Engineer: The target is a Shewanella diguanylate cyclase, possibly just one domain of it: MFDIDNFKSINDRYGHHIGDLAIKAASKRTRRWLKKHDLVGRIGGEEFLIVLENTSKKEAYNIADRIRHGIETQVFQFDDVTVEFTISLGVAALNEHTTSLLGLMKQADDALYRAKFSGKNKVCLAA

The starting binder is a nanobody, numbered sequentially along its chain: QVQLVESGGGLVQAGASLRLSCAASGSTASGGVSQMGWYRQAPGKQRELVAAITTIFNLKNYADSVKGRFTISRDRAKNMVYLQMNSLKPEDTAVYYCNFQSLRRGKIYESWGQGTQVTVSS

The predicted pose of the binder on its target:
């Protein structure tokens, strides 16, 4: 799971049209790092879910950090406006004791919360 | 609050098919992730997952005992979930419960239906 950092500020400063472009850019930029069968989708206003198949927790962390870095270092040109932003990500992986999809998503959501409240622009792993 | 109403249970012979339906109504969650599914409980046994489907990506999860025989599906417009049960066996005899779960603000909220009886005779 990931969330666009300070998204309200983007909307307040540039308007909702630029905010909507930032959402689209985050999704498109994320997909560049994903394989054909991997999934990315919007689950809320500025919040996204990524599903990686056959991927270890360590591999998922590395992919998440490459996505984060790719967005951090990109200068986005929306119409006549230059926008820079970051994302925070929470990562969880299936283990031997967990097969509930919603339980797995909750672990990722808890990790995302930790990323956001420990400084943003980072990846946190579920416990 | 989400309210769940099951239908489609009954008495059938082994090898037959049934289709269960569950209608969800009440308070709609704004955004986030939710899941609908079916659990069953046979007499003297614990309630067990049968099948579940997520609202995002339609990710499906089946119990091993029903894989290849049961199919879960969802009608997004009507807030309905269906369980197609083919090649029914006597060991499928149970009360089948519709289940709804949502993830909001780091918490899972859960609702249960009243259950519908499925009886498979040999």
């Amino acid at each position: 799971m990931f969330d666009i950092d300070n998204f309200k500020s983007i909307n307040d400063r540039y308007g909702h049209h630029i905010g909507d472009l930032a959402i689209k850019a985050a999704s498109k930029r994320t997909r560049r790092w994903l394989k054909k069968h991997d999934l990315v989708g919007r689950i809320g206003g500025e919040e996204f879910l990524i599903v990686l198949e056959n991927t270890s927790k360590k591999e998922a962390y590395n992919i998440a950090d490459r996505i984060r870095h790719g967005i951090e270092t990109q200068v986005f040109q929306f119409d006549d406006v230059t926008v820079e932003f970051t994302i925070s990500l929470g990562v969880a992986a299936l283990n031997e004791h967990t097969t509930s999809l919603l339980g797995l998503m909750k672990q990722a959501d808890d990790a995302l919360y930790r990323a956001k409240f420990s400084g943003k622009n980072k990846v946190c792993l579920a416990a | 609050q989400v309210q769940l109403v099951e239908s489609g249970g009954g008495l059938v012979q082994a090898g037959a098919s049934l289709r269960l339906s569950c209608a969800a109504s009440g308070s709609t969650a704004s955004g986030g992730v939710s899941q609908m599914g079916w659990y069953r409980q046979a007499p003297g046994k614990q309630r067990e997952l049968v099948a579940a489907i997520t609202t995002i990506f339609n990710l499906k999860n089946y119990a091993d005992s029903v894989k290849g025989r049961f199919t879960i599906s969802r009608d997004r417009a009507k807030n309905m979930v269906y369980l197609q049960m083919n090649s029914l066996k006597p060991e499928d005899t149970a009360v089948y419960y519709c289940n709804f779960q949502s993830l909001r603000r780091g918490k899972i909220y859960e609702s249960w239906g009243q259950g519908t009886q499925v009886t498979v005779s040999s």

Analyst: All structures and changes in binding here are predictions, not measurements.

Engineer: What does V33D/S34T/I108F do to the binder?

Analyst: It is predicted to be deleterious. In CDR1, Val33 lies against the target's Ile43, Leu102 and Met105, whereas Asp33 keeps only Met105, and neighbouring Gly32 loses its backbone hydrogen bond to target Ile43. A charge probably suits this greasy patch poorly, though Phe108 in CDR3 also gives up target Lys106. The starting design remains the running best.

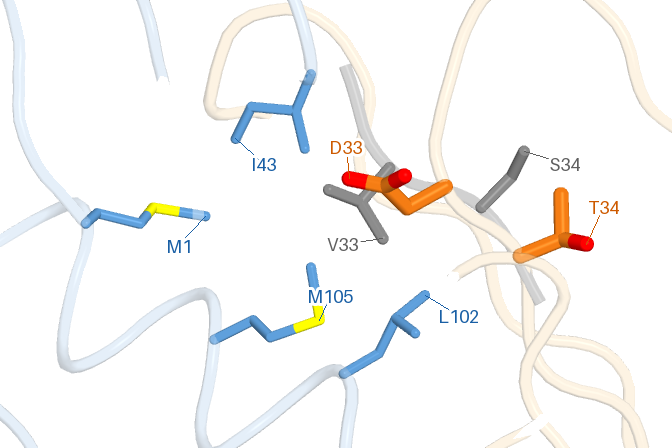
V33D and S34T beside target Met1, Ile43, Leu102 and Met105, with old side chains gray, new ones orange and the target blue. In every panel, a dashed line is a polar contact in that particular model; the text goes by what most predictions agree on, which may be fewer bonds.

Engineer: And V33L/L59I/Q101A?

Analyst: This candidate is predicted to be neutral and is not kept. Leu33 stays hydrophobic, trading target Leu102 for Met1, while Ile59 in CDR2 settles against target Leu101. Ala101, like the glutamine before it, only grazes target Leu102.

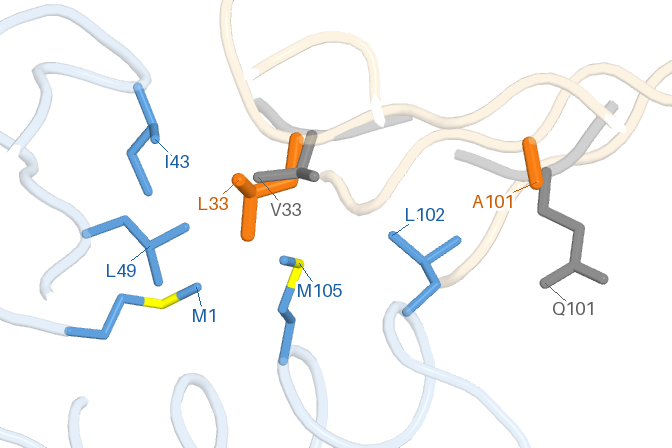
V33L and Q101A near target Met1, Ile43, Leu102 and Met105.

Engineer: How does G32T/N61Q/Q101V fare?

Analyst: The prediction is deleterious. Gln61 in CDR2 adds hydrogen bonds to the backbone of target Thr99 and Leu101, but Thr32 lacks the glycine's bond to target Ile43. The binder's Val33 and Ile108 also leave target Leu102, although Val101 reaches it. The losses seem to outweigh the gains.

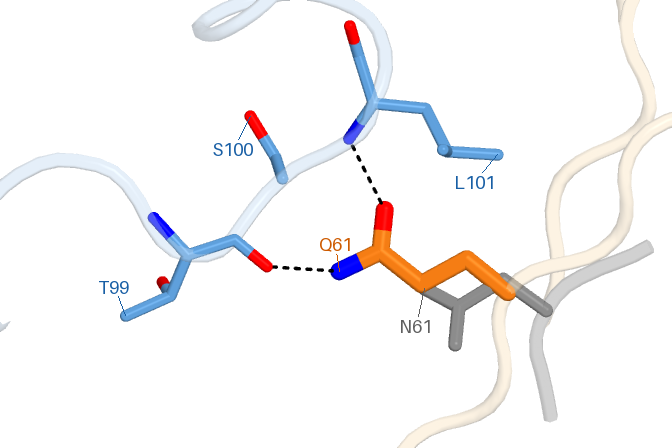
N61Q with target Thr99, Ser100 and Leu101.

Engineer: What about G31P/N58G/G106R?

Analyst: That is predicted to be beneficial and becomes the running best. In CDR3, Arg106 keeps the glycine's backbone hydrogen bonds to target Lys106 and Asp109, and lays its side chain along the target's Asp109, Asp110 and Tyr113. A long, positive residue suits that acidic helix face. Pro31 and Gly58 make no lasting contact, but could contribute through loop shape.

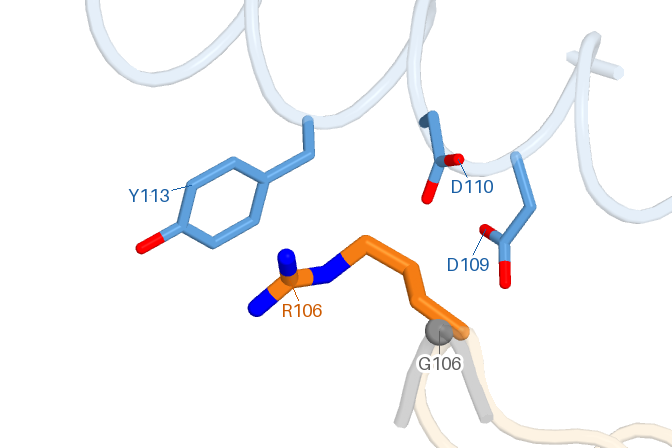
G106R with target Asp109, Asp110 and Tyr113.

Engineer: Building on that, Q35I/K60P/K107E?

Analyst: It is predicted to be strongly deleterious, and no reliable binding arrangement emerges. Beforehand, Gln35 rests on target Leu102, Lys60 has no stable contact and Lys107 brushes target Lys106. Proline might distort CDR2, or glutamate might be repelled by the acidic face, but the contacts cannot say.

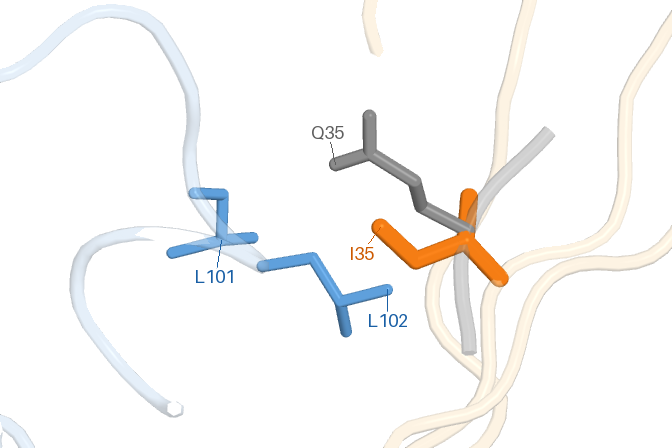
Q35I with target Leu101 and Leu102.

Engineer: What happens with G32M/L59M/L103Y?

Analyst: A strongly deleterious effect is predicted. Tyr103 in CDR3 hydrogen-bonds to target Asp109 but gives up the leucine's contact with Met105. Met32 loses the backbone bond to target Ile43, and Met59 gains target Val51. Again, a new polar contact apparently fails to offset losses elsewhere.

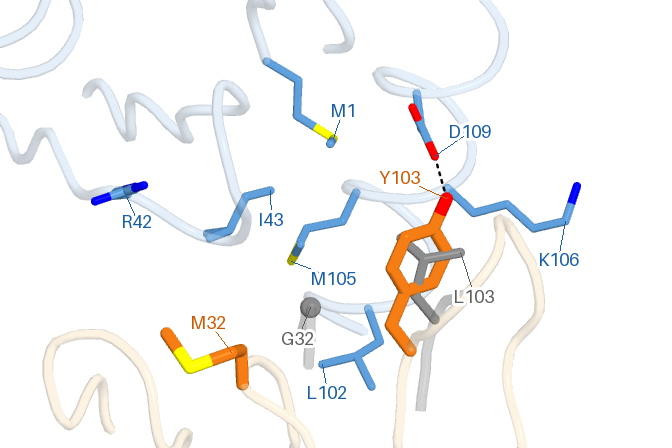
L103Y and G32M with target Ile43, Leu102, Met105 and Asp109.

Engineer: And S30G/Q35I/S102R?

Analyst: These replacements are predicted to be beneficial, giving a new running best. Ile35 in CDR1 covers target Leu101 as well as Leu102, a good hydrophobic match, so Q35I alone probably did not sink the earlier candidate. Gly30 and Arg102 hardly meet the target, but the binder's Arg105 now forms a salt bridge with target Glu47 and a backbone hydrogen bond to Asp109. The credit cannot be divided.

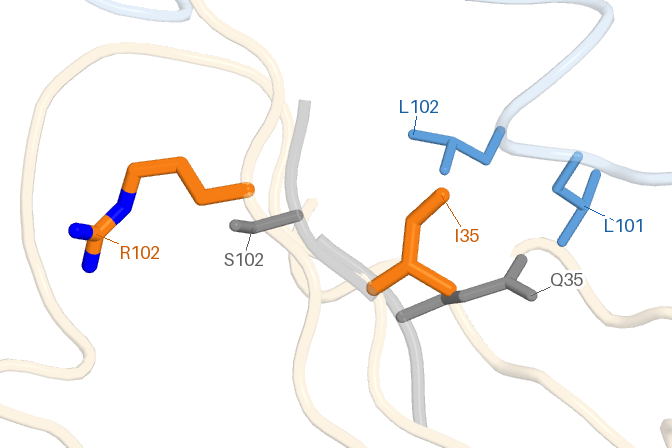
Q35I and S102R near target Leu101 and Leu102.

Engineer: From there, P31K/G32A/L103F?

Analyst: The candidate is predicted to be strongly deleterious, despite added contacts. Lys31 bonds to the backbone of target Gly44, Ala32 retains the bond to Ile43, and Phe103 adds the target's Met1 and Asp109. However, Ile35 leaves target Leu101 and Arg105 loses its bond to Asp109. Perhaps the larger ring displaces its neighbours.

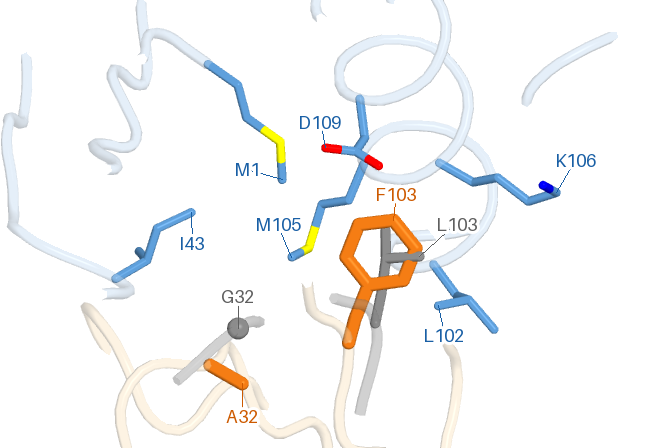
L103F and G32A with target Met1, Ile43, Met105 and Asp109.

Engineer: What does V33L/A52F/L103K give?

Analyst: It comes out as strongly deleterious in the prediction. Lys103 forms a salt bridge with target Asp109 but abandons Met105 and Lys106, and Leu33 loses target Ile43. Phe52 in CDR2 presses on target Leu101 and Leu102, possibly crowding out the binder's Ile35 and Asn61, which both lose Leu101. V33L appeared in a neutral candidate, making the other two likelier causes.

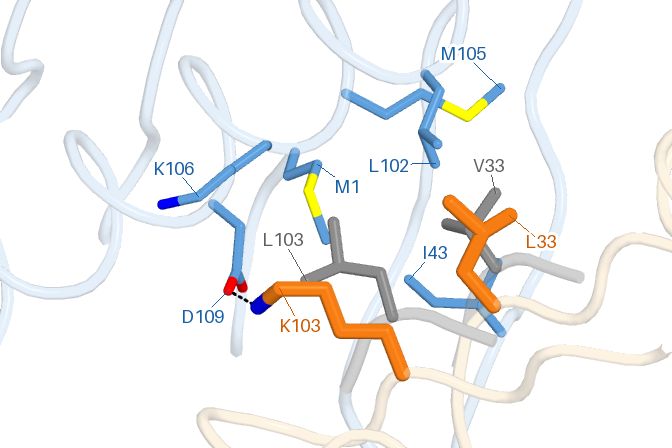
L103K and V33L with target Ile43, Met105, Lys106 and Asp109.

Engineer: How about I35T/I56W/R105L?

Analyst: That is predicted to be strongly deleterious. Trp56 in CDR2 spreads beyond target Gly41 onto Arg42, Ile43 and Leu49. But the smaller, more polar Thr35 loses target Leu101, and Leu105 makes neither of the arginine's links to target Glu47 and Asp109. Extra bulk seems no substitute for them.

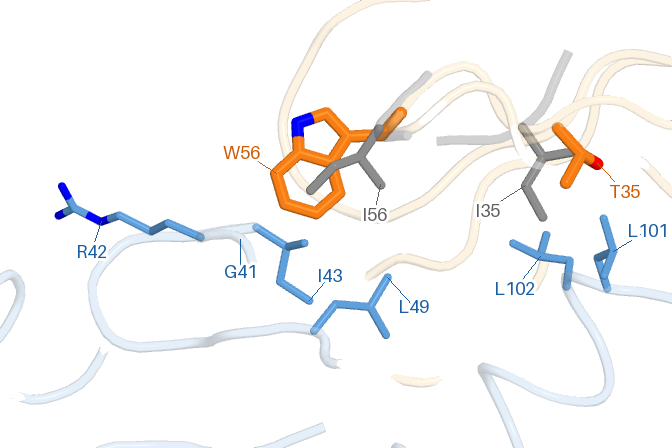
I56W and I35T with target Gly41, Ile43, Leu49, Leu101 and Leu102.

Engineer: And P31D/L103A/R104N?

Analyst: Here the predicted effect is strongly deleterious. Ala103 is too short to hold the leucine's contacts with target Met105 and Lys106, plausibly leaving a gap. Asp31 gains target Gly44, while Asn104 removes a positive charge near the target's Glu47 and Asp109, which may also matter.

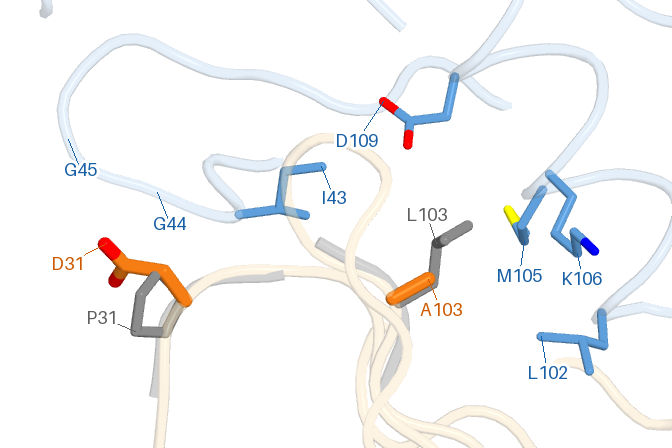
L103A and P31D with target Gly44, Met105 and Lys106.

Engineer: What of I35F/R106W/I108L?

Analyst: The combination is predicted to be strongly deleterious. Phe35 adds target Met105, Leu108 keeps Leu102, and Trp106 hydrogen-bonds to target Asp109 and reaches Lys116 and Phe117. Gone are Arg106's salt bridge with target Asp110 and Arg105's backbone bond to Asp109. Charge pairing may matter more than coverage here, but the contacts do not clearly explain so large a drop.

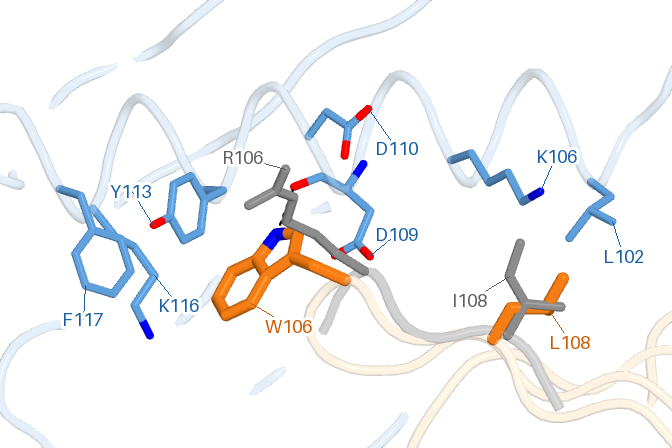
R106W and I108L with target Leu102, Asp109, Asp110, Tyr113 and Phe117.

Engineer: How does F57Y/L103Y/R105T do?

Analyst: It is predicted to be strongly deleterious, with no dependable placement on the target. In the running best, Phe57 of CDR2 sits among the target's strand residues Leu39, Val40, Gly41, Leu49 and Val51, where a hydroxyl could be costly to bury. The candidate also replaces Leu103 and removes the charge that pairs with target Glu47, so the blame is uncertain.

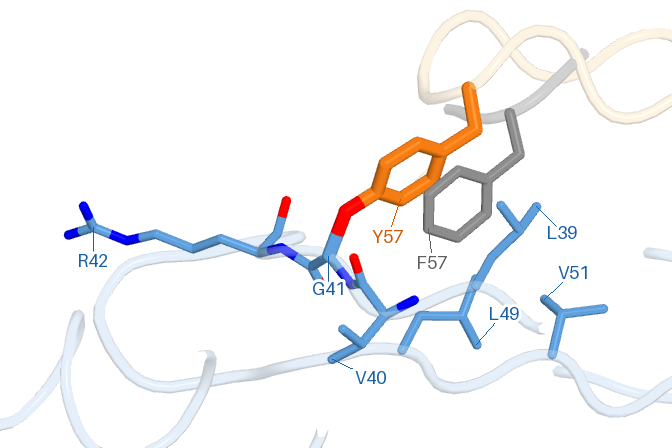
F57Y with target Leu39, Val40, Gly41, Leu49 and Val51.

Engineer: And I56P/F57Y/I108P?

Analyst: Strongly deleterious is again the prediction, without a trustworthy complex. Ile56 had rested on target Gly41 and Ile108 on target Leu102, and prolines could bend both binder loops. Tyr57 recurs, but never alone, so its role remains an inference.

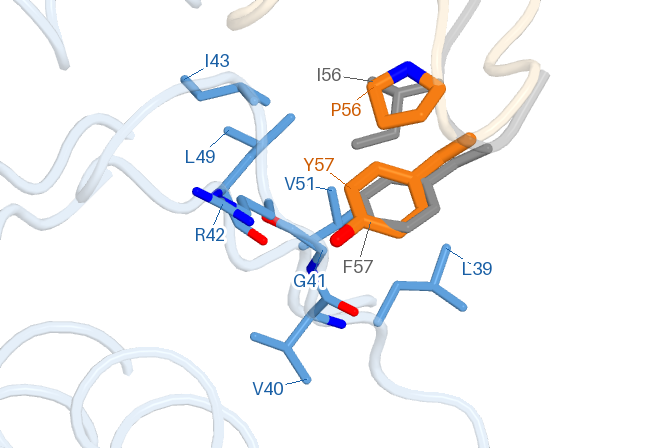
F57Y and I56P, overlaid on the earlier design's pose, with target Leu39, Gly41, Leu49 and Val51.

Engineer: What does V33F/A52W/I56E do?

Analyst: These are predicted to be strongly deleterious. Phe33 trades target Ile43 for Leu49 and Leu101, Trp52 also leans on Leu101, and Glu56 loses target Gly41. Meanwhile Phe57 slips off target Val51 and the salt bridge to target Glu47 breaks. Two large rings and a charge probably disrupt this hydrophobic fit.

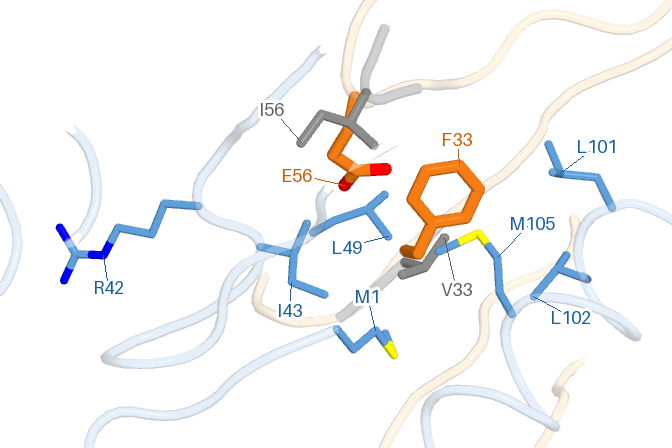
V33F and I56E with target Ile43, Leu49, Leu101 and Met105.

Engineer: What about I56L/L59Y/Q101R?

Analyst: The predicted result is strongly deleterious, which the contacts explain poorly. Leu56 adds target Leu49, Tyr59 adds target Leu39 and a hydrogen bond to Glu53, and Arg101 stays on target Leu102. The only evident loss is the backbone bond from binder Arg105 to target Asp109.

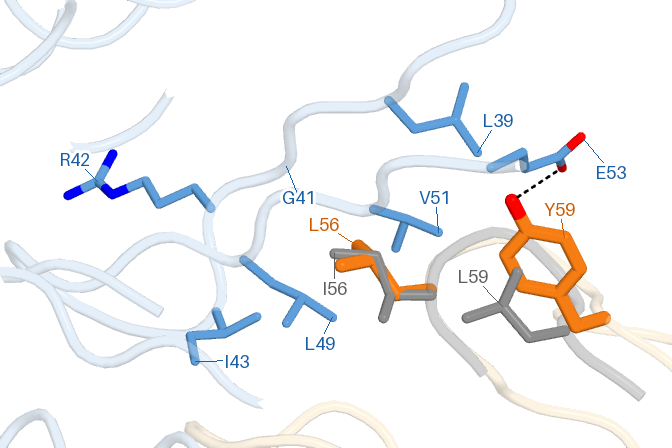
L59Y and I56L with target Leu39, Gly41, Leu49, Val51 and Glu53.

Engineer: And V33S/F57S/L103N?

Analyst: It is predicted to be strongly deleterious, and no credible docking remains. Small polar residues replace the binder side chains that covered the target's Ile43, Met105 and the patch around Leu49, presumably stripping away much of the hydrophobic interface.

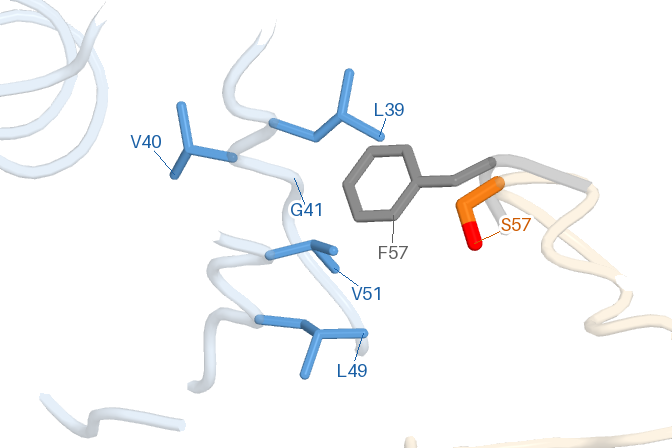
F57S, overlaid on the earlier design's pose, with target Leu39, Val40, Gly41, Leu49 and Val51.

Engineer: Which design is best overall?

Analyst: The one combining G31P/N58G/G106R with S30G/Q35I/S102R. It is predicted to bind far better than the starting design, with a confidently modelled interface: QVQLVESGGGLVQAGASLRLSCAASGSTAGPGVSIMGWYRQAPGKQRELVAAITTIFGLKNYADSVKGRFTISRDRAKNMVYLQMNSLKPEDTAVYYCNFQRLRRRKIYESWGQGTQVTVSS

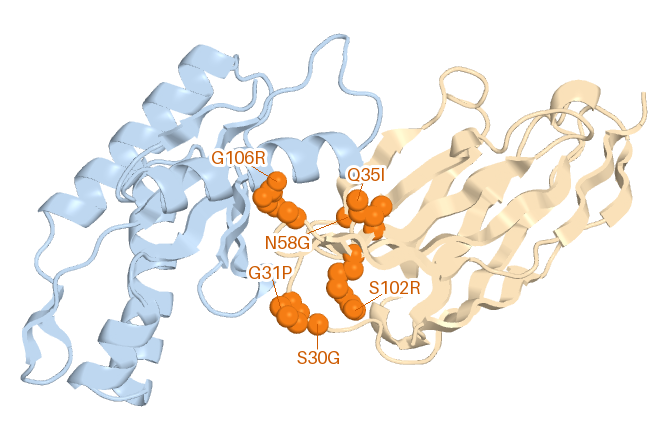
The final complex, with the target pale blue, the binder pale orange and side chains that differ from the start as orange spheres.

Engineer: What does this target want from a binder?

Analyst: The predictions favor a close-fitting hydrophobic centre with positive charges at its edge. On the binder, that means Phe57 and Ile56 against the target's strands, and medium aliphatic side chains at 33, 35, 103 and 108 over target Ile43, Leu101, Leu102 and Met105. Gly32 supplies a backbone bond to target Ile43. Arg105 and Arg106 pair with target Glu47 and Asp110, and both bond to Asp109 through their backbones.

Since replacements always came in groups, these preferences are inferred. The predictions argue against putting charged or small polar residues in that centre, crowding it with extra rings, replacing Leu103 or either arginine, and placing prolines at its contact positions. More contacts alone often do not improve predicted binding.